# Nanobody edits at a ketosteroid isomerase interface

The target was ketosteroid isomerase from unclassified Halobacteriales.

Target sequence: MDRRDTVERYYRYIDADEYEPLRALLAPEFVHDRSDMRLDGRAAFVAFMRDERPDTETSHELTTLYEADTAIAAEGTLRRVSGDMMFSFVDTFRFDGDVVRALTTYTHSG

Starting nanobody, numbered sequentially along the chain: QVQLVESGGGLVQAGGSLRLSCAASGSIYGFYGMGWYRQAPGKQRELVAAITSGGRIYYADSVKGRFTLSRDNAKNTVYLQMNSLKPEDTAVYYCNVRFFGEYWGQGTQVTVSS

This is the structural model for those sequences.
Amino acid sequence: MDRRDTVERYYRYIDADEYEPLRALLAPEFVHDRSDMRLDGRAAFVAFMRDERPDTETSHELTTLYEADTAIAAEGTLRRVSGDMMFSFVDTFRFDGDVVRALTTYTHSG
Amino acid sequence: QVQLVESGGGLVQAGGSLRLSCAASGSIYGFYGMGWYRQAPGKQRELVAAITSGGRIYYADSVKGRFTLSRDNAKNTVYLQMNSLKPEDTAVYYCNVRFFGEYWGQGTQVTVSS
């Protein structure tokens, strides 16, 4: 599976509430790191996305992918399905083979 | 580059139906959001109905129950079935695609006479 395709599926599965396919994209030791919290482990991350997100009716709208040898940065905007903008983001995806080992989220709400 | 071709607009009496279509072509692939906006003279463009890349469908309250959005992925085409049309639905309807940026169709006029 192409790494670009993996990144695009990551957002699609989140927006579609498809957590088993989401889980399949991630390494067992997957880490999600962001300014206010860190989720260690694929199981913890997927449980958080399934059970603890404040709003699951979302659309991740990518504007640009920046591709390097072992990483991809995804720039986009998170919106509610009604079209309301929540924030802009950059996610950096670090890969181990074809699965995502680590993700760091940077947000801009200005 | 992504090109959008809209069709299906026209003049119809109140209570009638129309079906809009929007075909996307060019450098487009996979899963992406598509939808319809409309703009009446002197008013702001408003979202009517959309399907996200994740497959969720949204309808504005003013059209809910009367309009149905559907998608043919093999043809990269979205359809808006508009039933029980009212004069207030009169507007130019624009197809919108969000795929690494935002793309708009040329607009198709829908006119509902009383």
């Amino acid at each position: 599976m192409d790494r670009r395709d993996t990144v695009e599926r990551y957002y699609r599965y989140i927006d579609a509430d498809e957590y088993e396919p989401l889980r399949a994209l991630l390494a067992p030791e997957f880490v999600h790191d962001r300014s206010d919290m860190r989720l260690d482990g694929r199981a913890a991350f997927v449980a958080f996305m399934r059970d603890e997100r404040p709003d699951t009716e979302t659309s991740h709208e990518l504007t640009t992918l920046y591709e390097a040898d072992t990483a991809i940065a995804a720039e986009g905007t998170l919106r509610r399905v009604s079209g309301d903008m929540m924030f802009s983001f950059v996610d950096t995806f670090r890969f181990d083979g074809d699965v995502v080992r680590a993700l760091t989220t940077y947000t801009h709400s200005g | 580059q992504v090109q959008l071709v809209e069709s299906g607009g026209g003049l119809v009496q109140a209570g009638g139906s129309l079906r809009l279509s929007c075909a996307a072509s060019g450098s487009i692939y996979g899963f992406y959001g598509m939808g319809w906006y409309r703009q009446a003279p002197g008013k702001q463009r408003e979202l009517v109905a959309a399907i996200t890349s994740g497959g969720r469908i949204y309808y504005a309250d003013s059209v809910k129950g009367r309009f149905t959005l559907s998608r043919d992925n093999a043809k990269n085409t979205v359809y808006l079935q508009m039933n029980s049309l009212k004069p207030e639905d009169t507007a130019v309807y624009y197809c919108n695609v969000r795929f690494f940026g935002e793309y708009w169709g040329q607009g198709t006029q829908v006119t509902v006479s009383s």

All structures and effects on binding were computed rather than measured, and reflect how a structure prediction model judged the interface.

## CDR3 against the target strand

R98Y, in the nanobody's CDR3, lowered predicted affinity sharply, and the starting sequence remained the working design. R98 had packed against target E61 and formed a salt bridge with it, despite the like charge of target R79 nearby. The variant could not be placed reliably, possibly because neutral tyrosine cannot supply that ion pair.

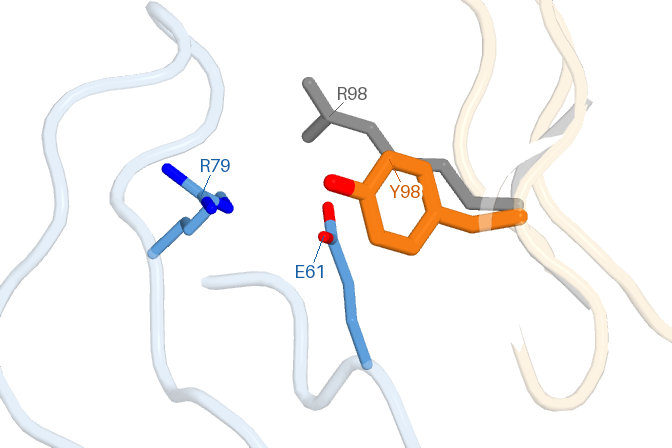
R98Y overlaid on the earlier pose near target E61 and R79, with the old side chain gray, the new one orange and target residues blue. Throughout, dashed lines are the polar contacts of just the one model drawn; the description keeps to bonds found in a majority of the models.

F100D, also in CDR3, was predicted to bind more weakly and was dropped. F100 had rested on target E8 and the strand from L62 to L65, sharing a backbone hydrogen bond with L62. Aspartate gave no dependable pose. It probably covered too little of this surface while bringing negative charge toward E8.

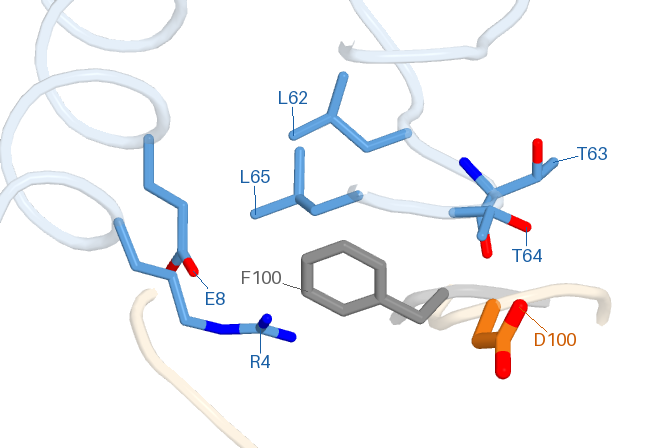
F100D overlaid on the earlier pose beside target R4, E8 and L62 to L65.

## CDR2 and CDR3 across the target's loops and strands

R56K, in CDR2, was expected to enhance affinity and became the working design. Like arginine, lysine formed a salt bridge with target D17, hydrogen-bonded to the backbone of target D15 and T56, and packed against E57 and V81. Both side chains are long and positive, which suits this acidic site, but the unchanged contacts did not explain the gain.

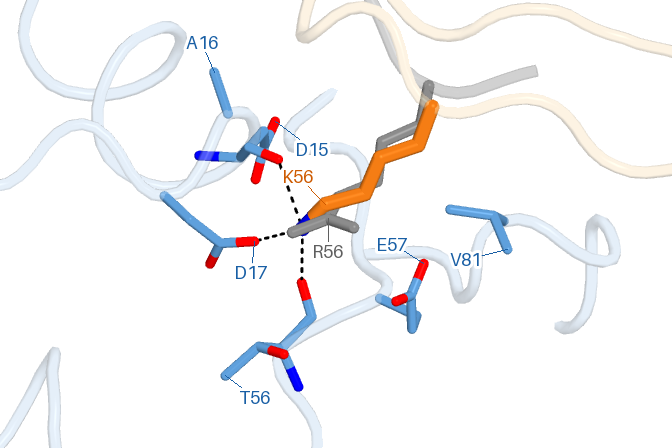
R56K among target D15, A16, D17, T56, E57 and V81.

With G101S in CDR3, predicted affinity fell steeply, so glycine was retained. G101 had only grazed target L62 and T63, and the serine variant had no well-defined binding mode. Such light contact did not account for the loss. The loop may need a backbone conformation that glycine adopts most easily.

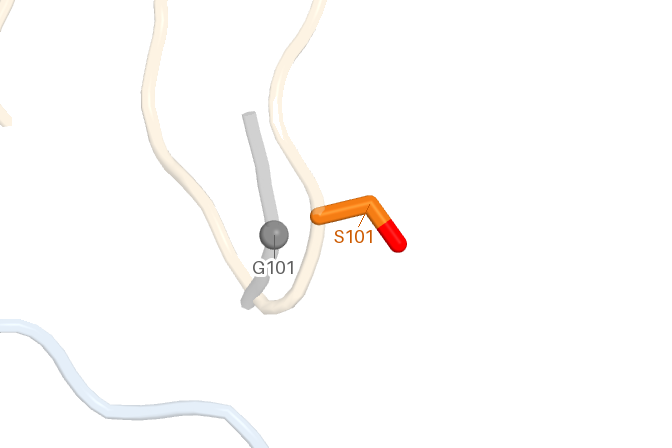
G101S, with no target residue close enough to be drawn.

The CDR2 edit Y58E was far inferior by the score and was set aside. Glutamate still packed against target V81 and S82, as tyrosine had, and binder K56 gained a salt bridge with target E57. The contacts alone therefore did not explain the result, although a carboxylate is probably a poor substitute for a broad ring against valine.

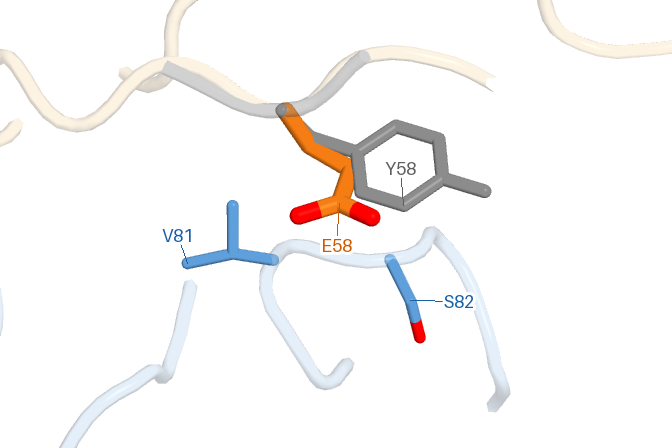
Y58E beside target V81 and S82.

G54E, in the same loop, was expected to reduce affinity greatly and was not kept. G54 had made only glancing contact with target R12, D15 and A16, and the variant's placement was uncertain. Glutamate may have crowded this helix, been repelled by D15 or strained the CDR2 turn.

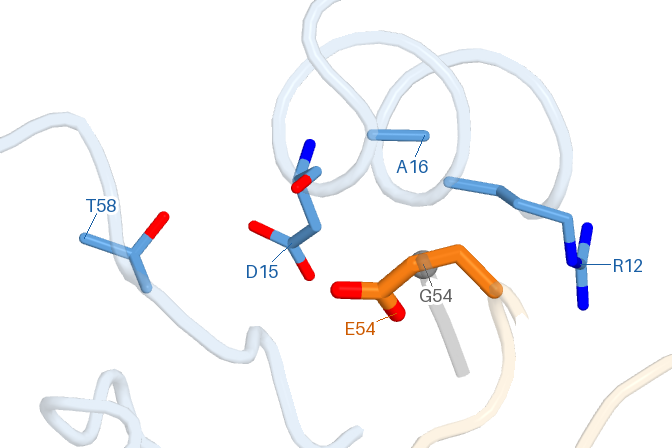
G54E near target R12, D15, A16 and T58.

The Y58L design was predicted to bind much more weakly, and tyrosine stayed. Y58 had lain against target V81 and S82, whereas leucine yielded no reliable complex. Together with Y58E, this suggested that hydrophobicity alone was not enough and that the site preferred tyrosine's flat ring or its hydroxyl.

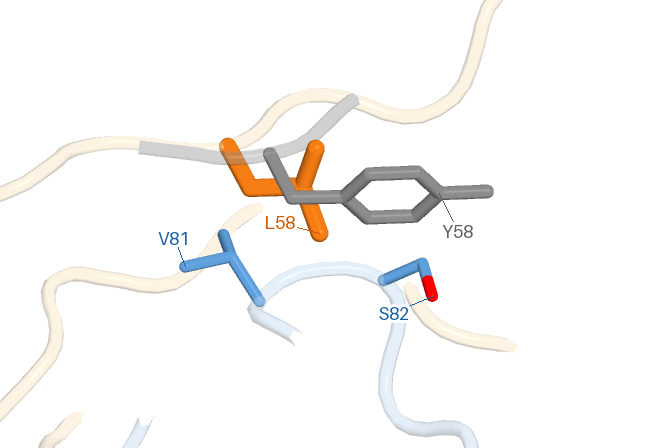
Y58L next to target V81 and S82.

R98E in CDR3 caused a large fall in predicted affinity and was discarded. In the working design, R98 packed against target E61 and R79 and formed a salt bridge with E61. Reversing the charge might have suited R79, but the model found no convincing pose. As with tyrosine, losing the positive partner for E61 was a plausible cause.

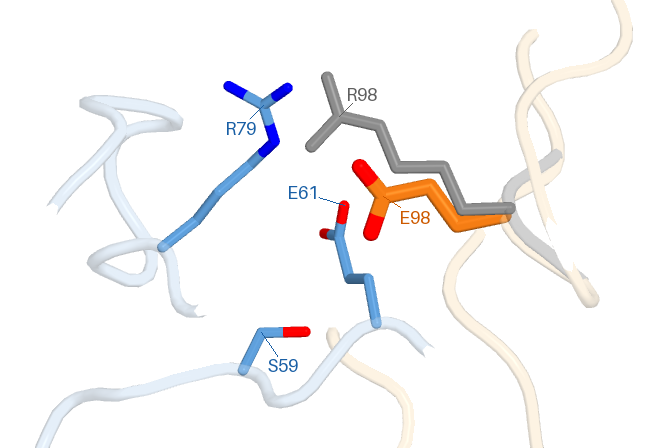
R98E overlaid on the earlier pose near target S59, E61 and R79.

## CDR1 and CDR3 around target E8 and E61

Y29L, in CDR1, was expected to reduce affinity substantially, leaving the working design unchanged. Y29 had packed against E8 in a target helix and hydrogen-bonded to it. Leucine, which is shorter and has no polar group to offer a carboxylate, made no persistent contact with the target.

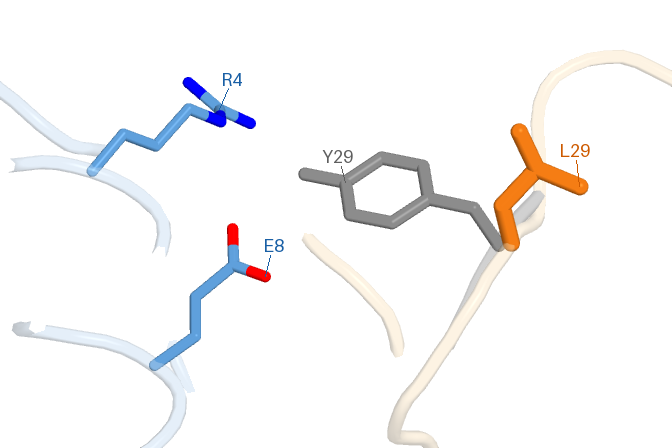
Y29L near target R4 and E8.

G101M in CDR3 was far inferior by the score and was also dropped. Where glycine had brushed target L62 and T63, methionine left the complex without a trustworthy pose. Since small, polar serine had fared similarly, the constraint was probably backbone geometry or lack of room for a side chain.

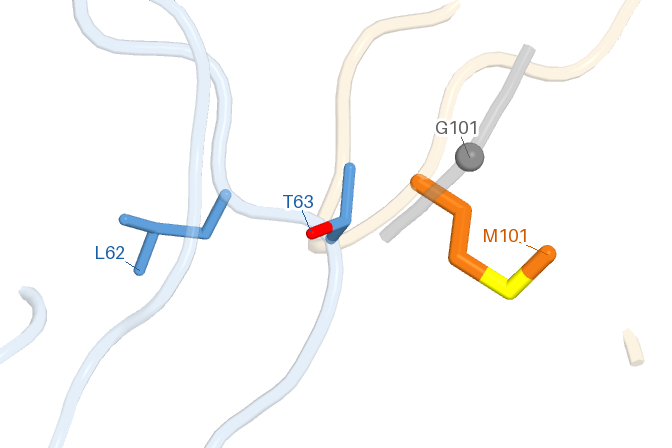
G101M beside target L62 and T63.

R98Y, now tested alongside K56, was again predicted to bind much more weakly and was not adopted. It removed the arginine that paired with target E61 and packed against E61 and R79, and the nanobody again could not be positioned with confidence. Lysine in CDR2 evidently did not compensate.

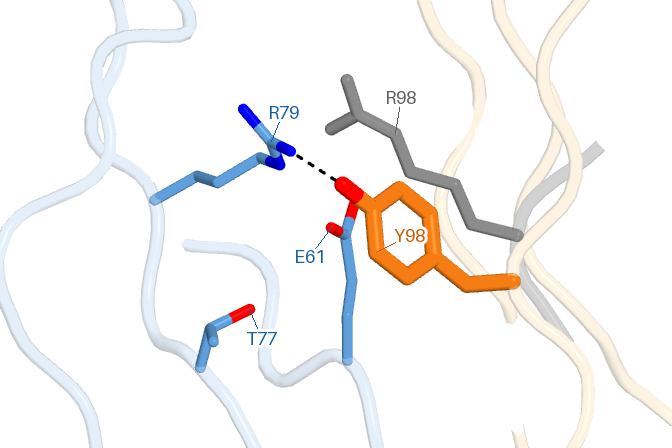
R98Y near target E61, T77 and R79.

Predicted affinity rose with G33R in CDR1, and this edit joined K56 in the working design. Glycine had made no lasting contact with the target, whereas arginine reached target E61 and formed a salt bridge. The gain probably came from giving this carboxylate, already paired with binder R98, another positive partner.

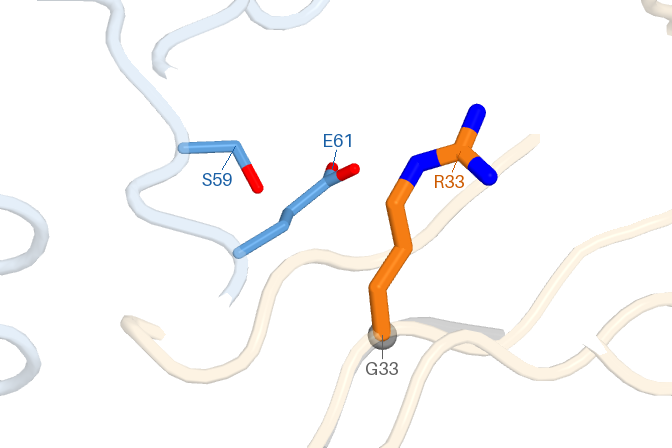
G33R with target S59 and E61.

## CDR2 at target D17 and CDR3 at target L62

K56T in CDR2 was expected to reduce affinity greatly, so lysine was kept. Threonine still packed against target V81, but lost the salt bridge with D17, the hydrogen bonds to the backbone of target D15 and T56, and the packing on E57. It apparently lacked the reach and charge that lysine and arginine shared.

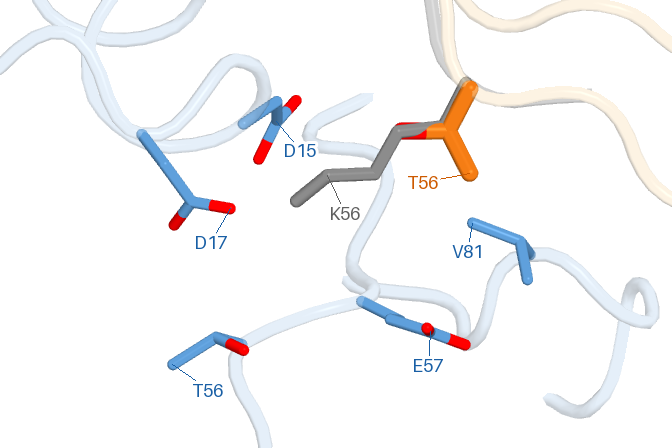
Binder K56T near target D15, D17, T56, E57 and V81.

The CDR3 edit F99I was inferior by the score and was not carried forward. Both phenylalanine and isoleucine only skimmed target L62. Elsewhere, binder F31 gained packing against target E8 and R9, while binder Y29 lost its hydrogen bond to E8. The effect may thus have been indirect, with F99 helping to position CDR1.

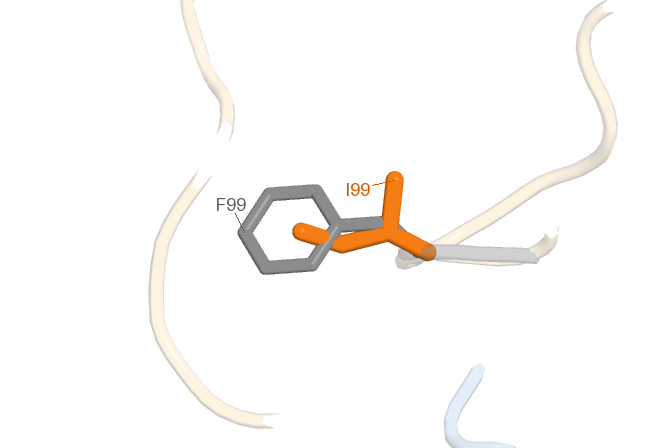
F99I, with no target residue near enough to be shown.

Predicted affinity dropped sharply with K56S, and lysine again stayed in CDR2. Serine made only faint contact with target D15 and V81, giving up the ion pair with D17, the hydrogen bonds to the target backbone and the close packing. As with threonine, a short, neutral side chain seemed unable to replace a long cation.

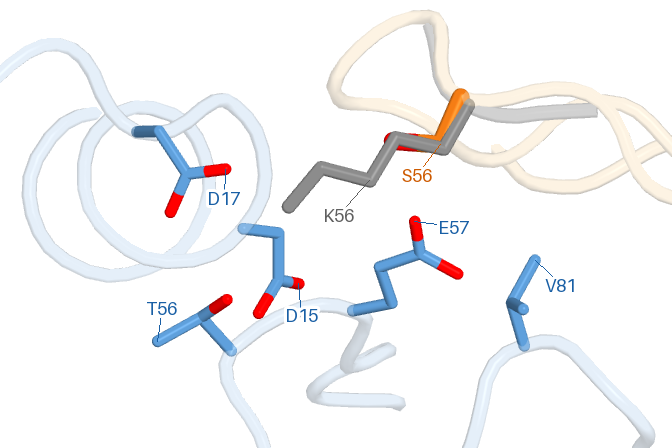
K56S near target D15, D17, T56, E57 and V81.

## The target helix bearing R4 and E8

The Y29V design was predicted to bind more weakly and was set aside. In the working design, Y29 in CDR1 hydrogen-bonded to target R4 and E8 and packed against E8. Valine held no stable contact, presumably being too short and nonpolar to engage these charged residues.

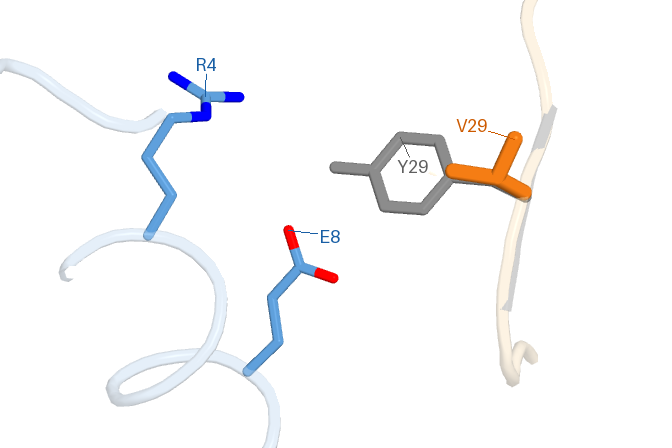
Y29V near target R4 and E8.

Y29F was also expected to reduce affinity, and tyrosine was retained. Phenylalanine preserved the ring but lost the hydrogen bonds to target R4 and E8 along with the packing on E8, and binder R98 no longer packed against target E61. Because the edit removed only the hydroxyl, that group appeared to anchor the ring at the helix.

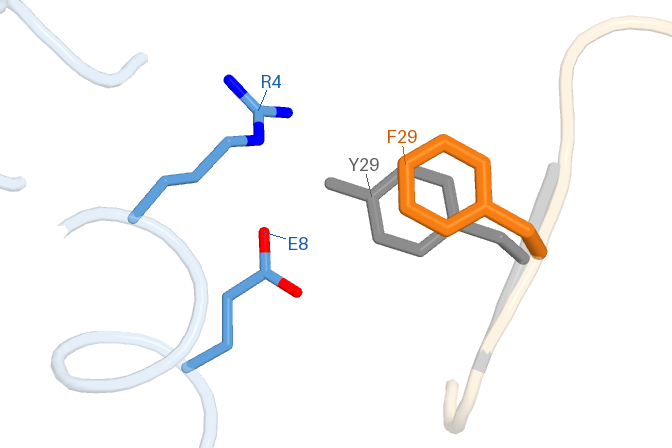
Y29F beside target R4 and E8.

With Y29I, predicted affinity fell steeply, and the working design stood. Isoleucine kept none of tyrosine's interactions with target R4 and E8. Every replacement tried here lacked the hydroxyl and lost steady contact, but the contacts did not explain why leucine and isoleucine cost more than valine and phenylalanine.

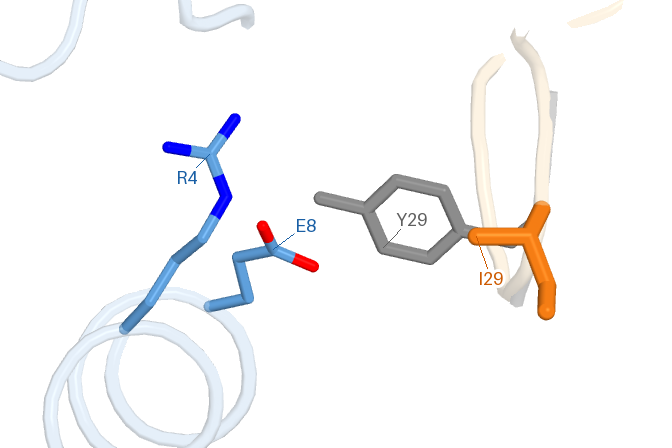
Y29I facing target R4 and E8.

F100Y in CDR3 was predicted to bind more tightly and became the working design. Tyrosine kept phenylalanine's backbone hydrogen bond with target L62 and its packing on L62, T63 and L65. It also packed against T64 and exchanged packing on E8 for a hydrogen bond, while binder R98 lost its packing on target E61. Unlike aspartate, tyrosine probably suited the site by covering the strand with a ring while offering E8 a hydrogen-bond donor.

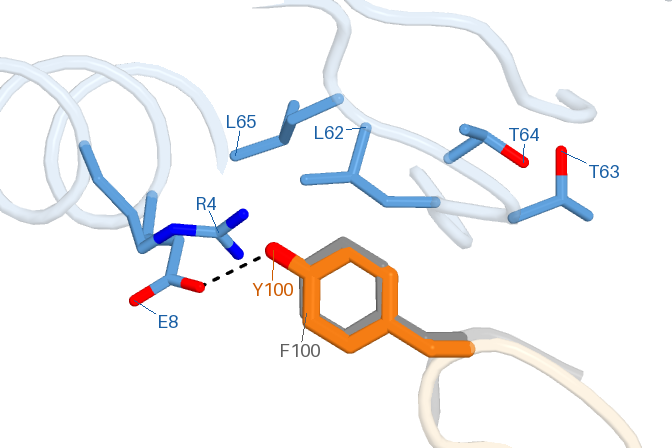
F100Y with target R4, E8 and L62 to L65.

## The interface as a whole

The best design combined R56K, G33R and F100Y. It was far superior to the starting nanobody by the score, and its interface was modelled with confidence.

Final sequence: QVQLVESGGGLVQAGGSLRLSCAASGSIYGFYRMGWYRQAPGKQRELVAAITSGGKIYYADSVKGRFTLSRDNAKNTVYLQMNSLKPEDTAVYYCNVRFYGEYWGQGTQVTVSS

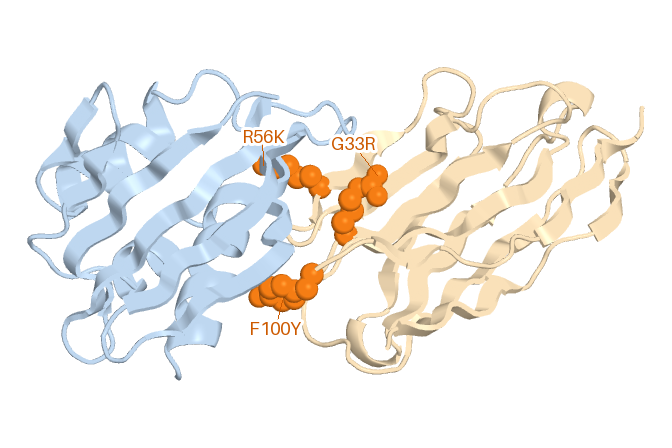
The final complex, with the target pale blue, the binder pale orange and side chains that differ from the start shown as orange spheres.

The predictions favored long, positive side chains opposite the target's acidic residues: binder K56 at target D17 and the nearby backbone, and binder R33 and R98 at target E61. They also favored tyrosine at binder positions 29 and 100, each hydrogen-bonding to target E8, with Y100 covering the strand from L62 to L65. Binder Y58 was preferred against target V81 and S82. Binder F31, on target R12, and T52, on target S59 and V81, added packing but were never varied.

The predictions argued against short, neutral residues at binder position 56, loss of the positive charge at 98, loss of the hydroxyl at 29, and acidic replacements at 54, 58 or 100. They also favored leaving binder G54, F99 and G101 in place, since even these lightly contacting residues may help to shape the loops.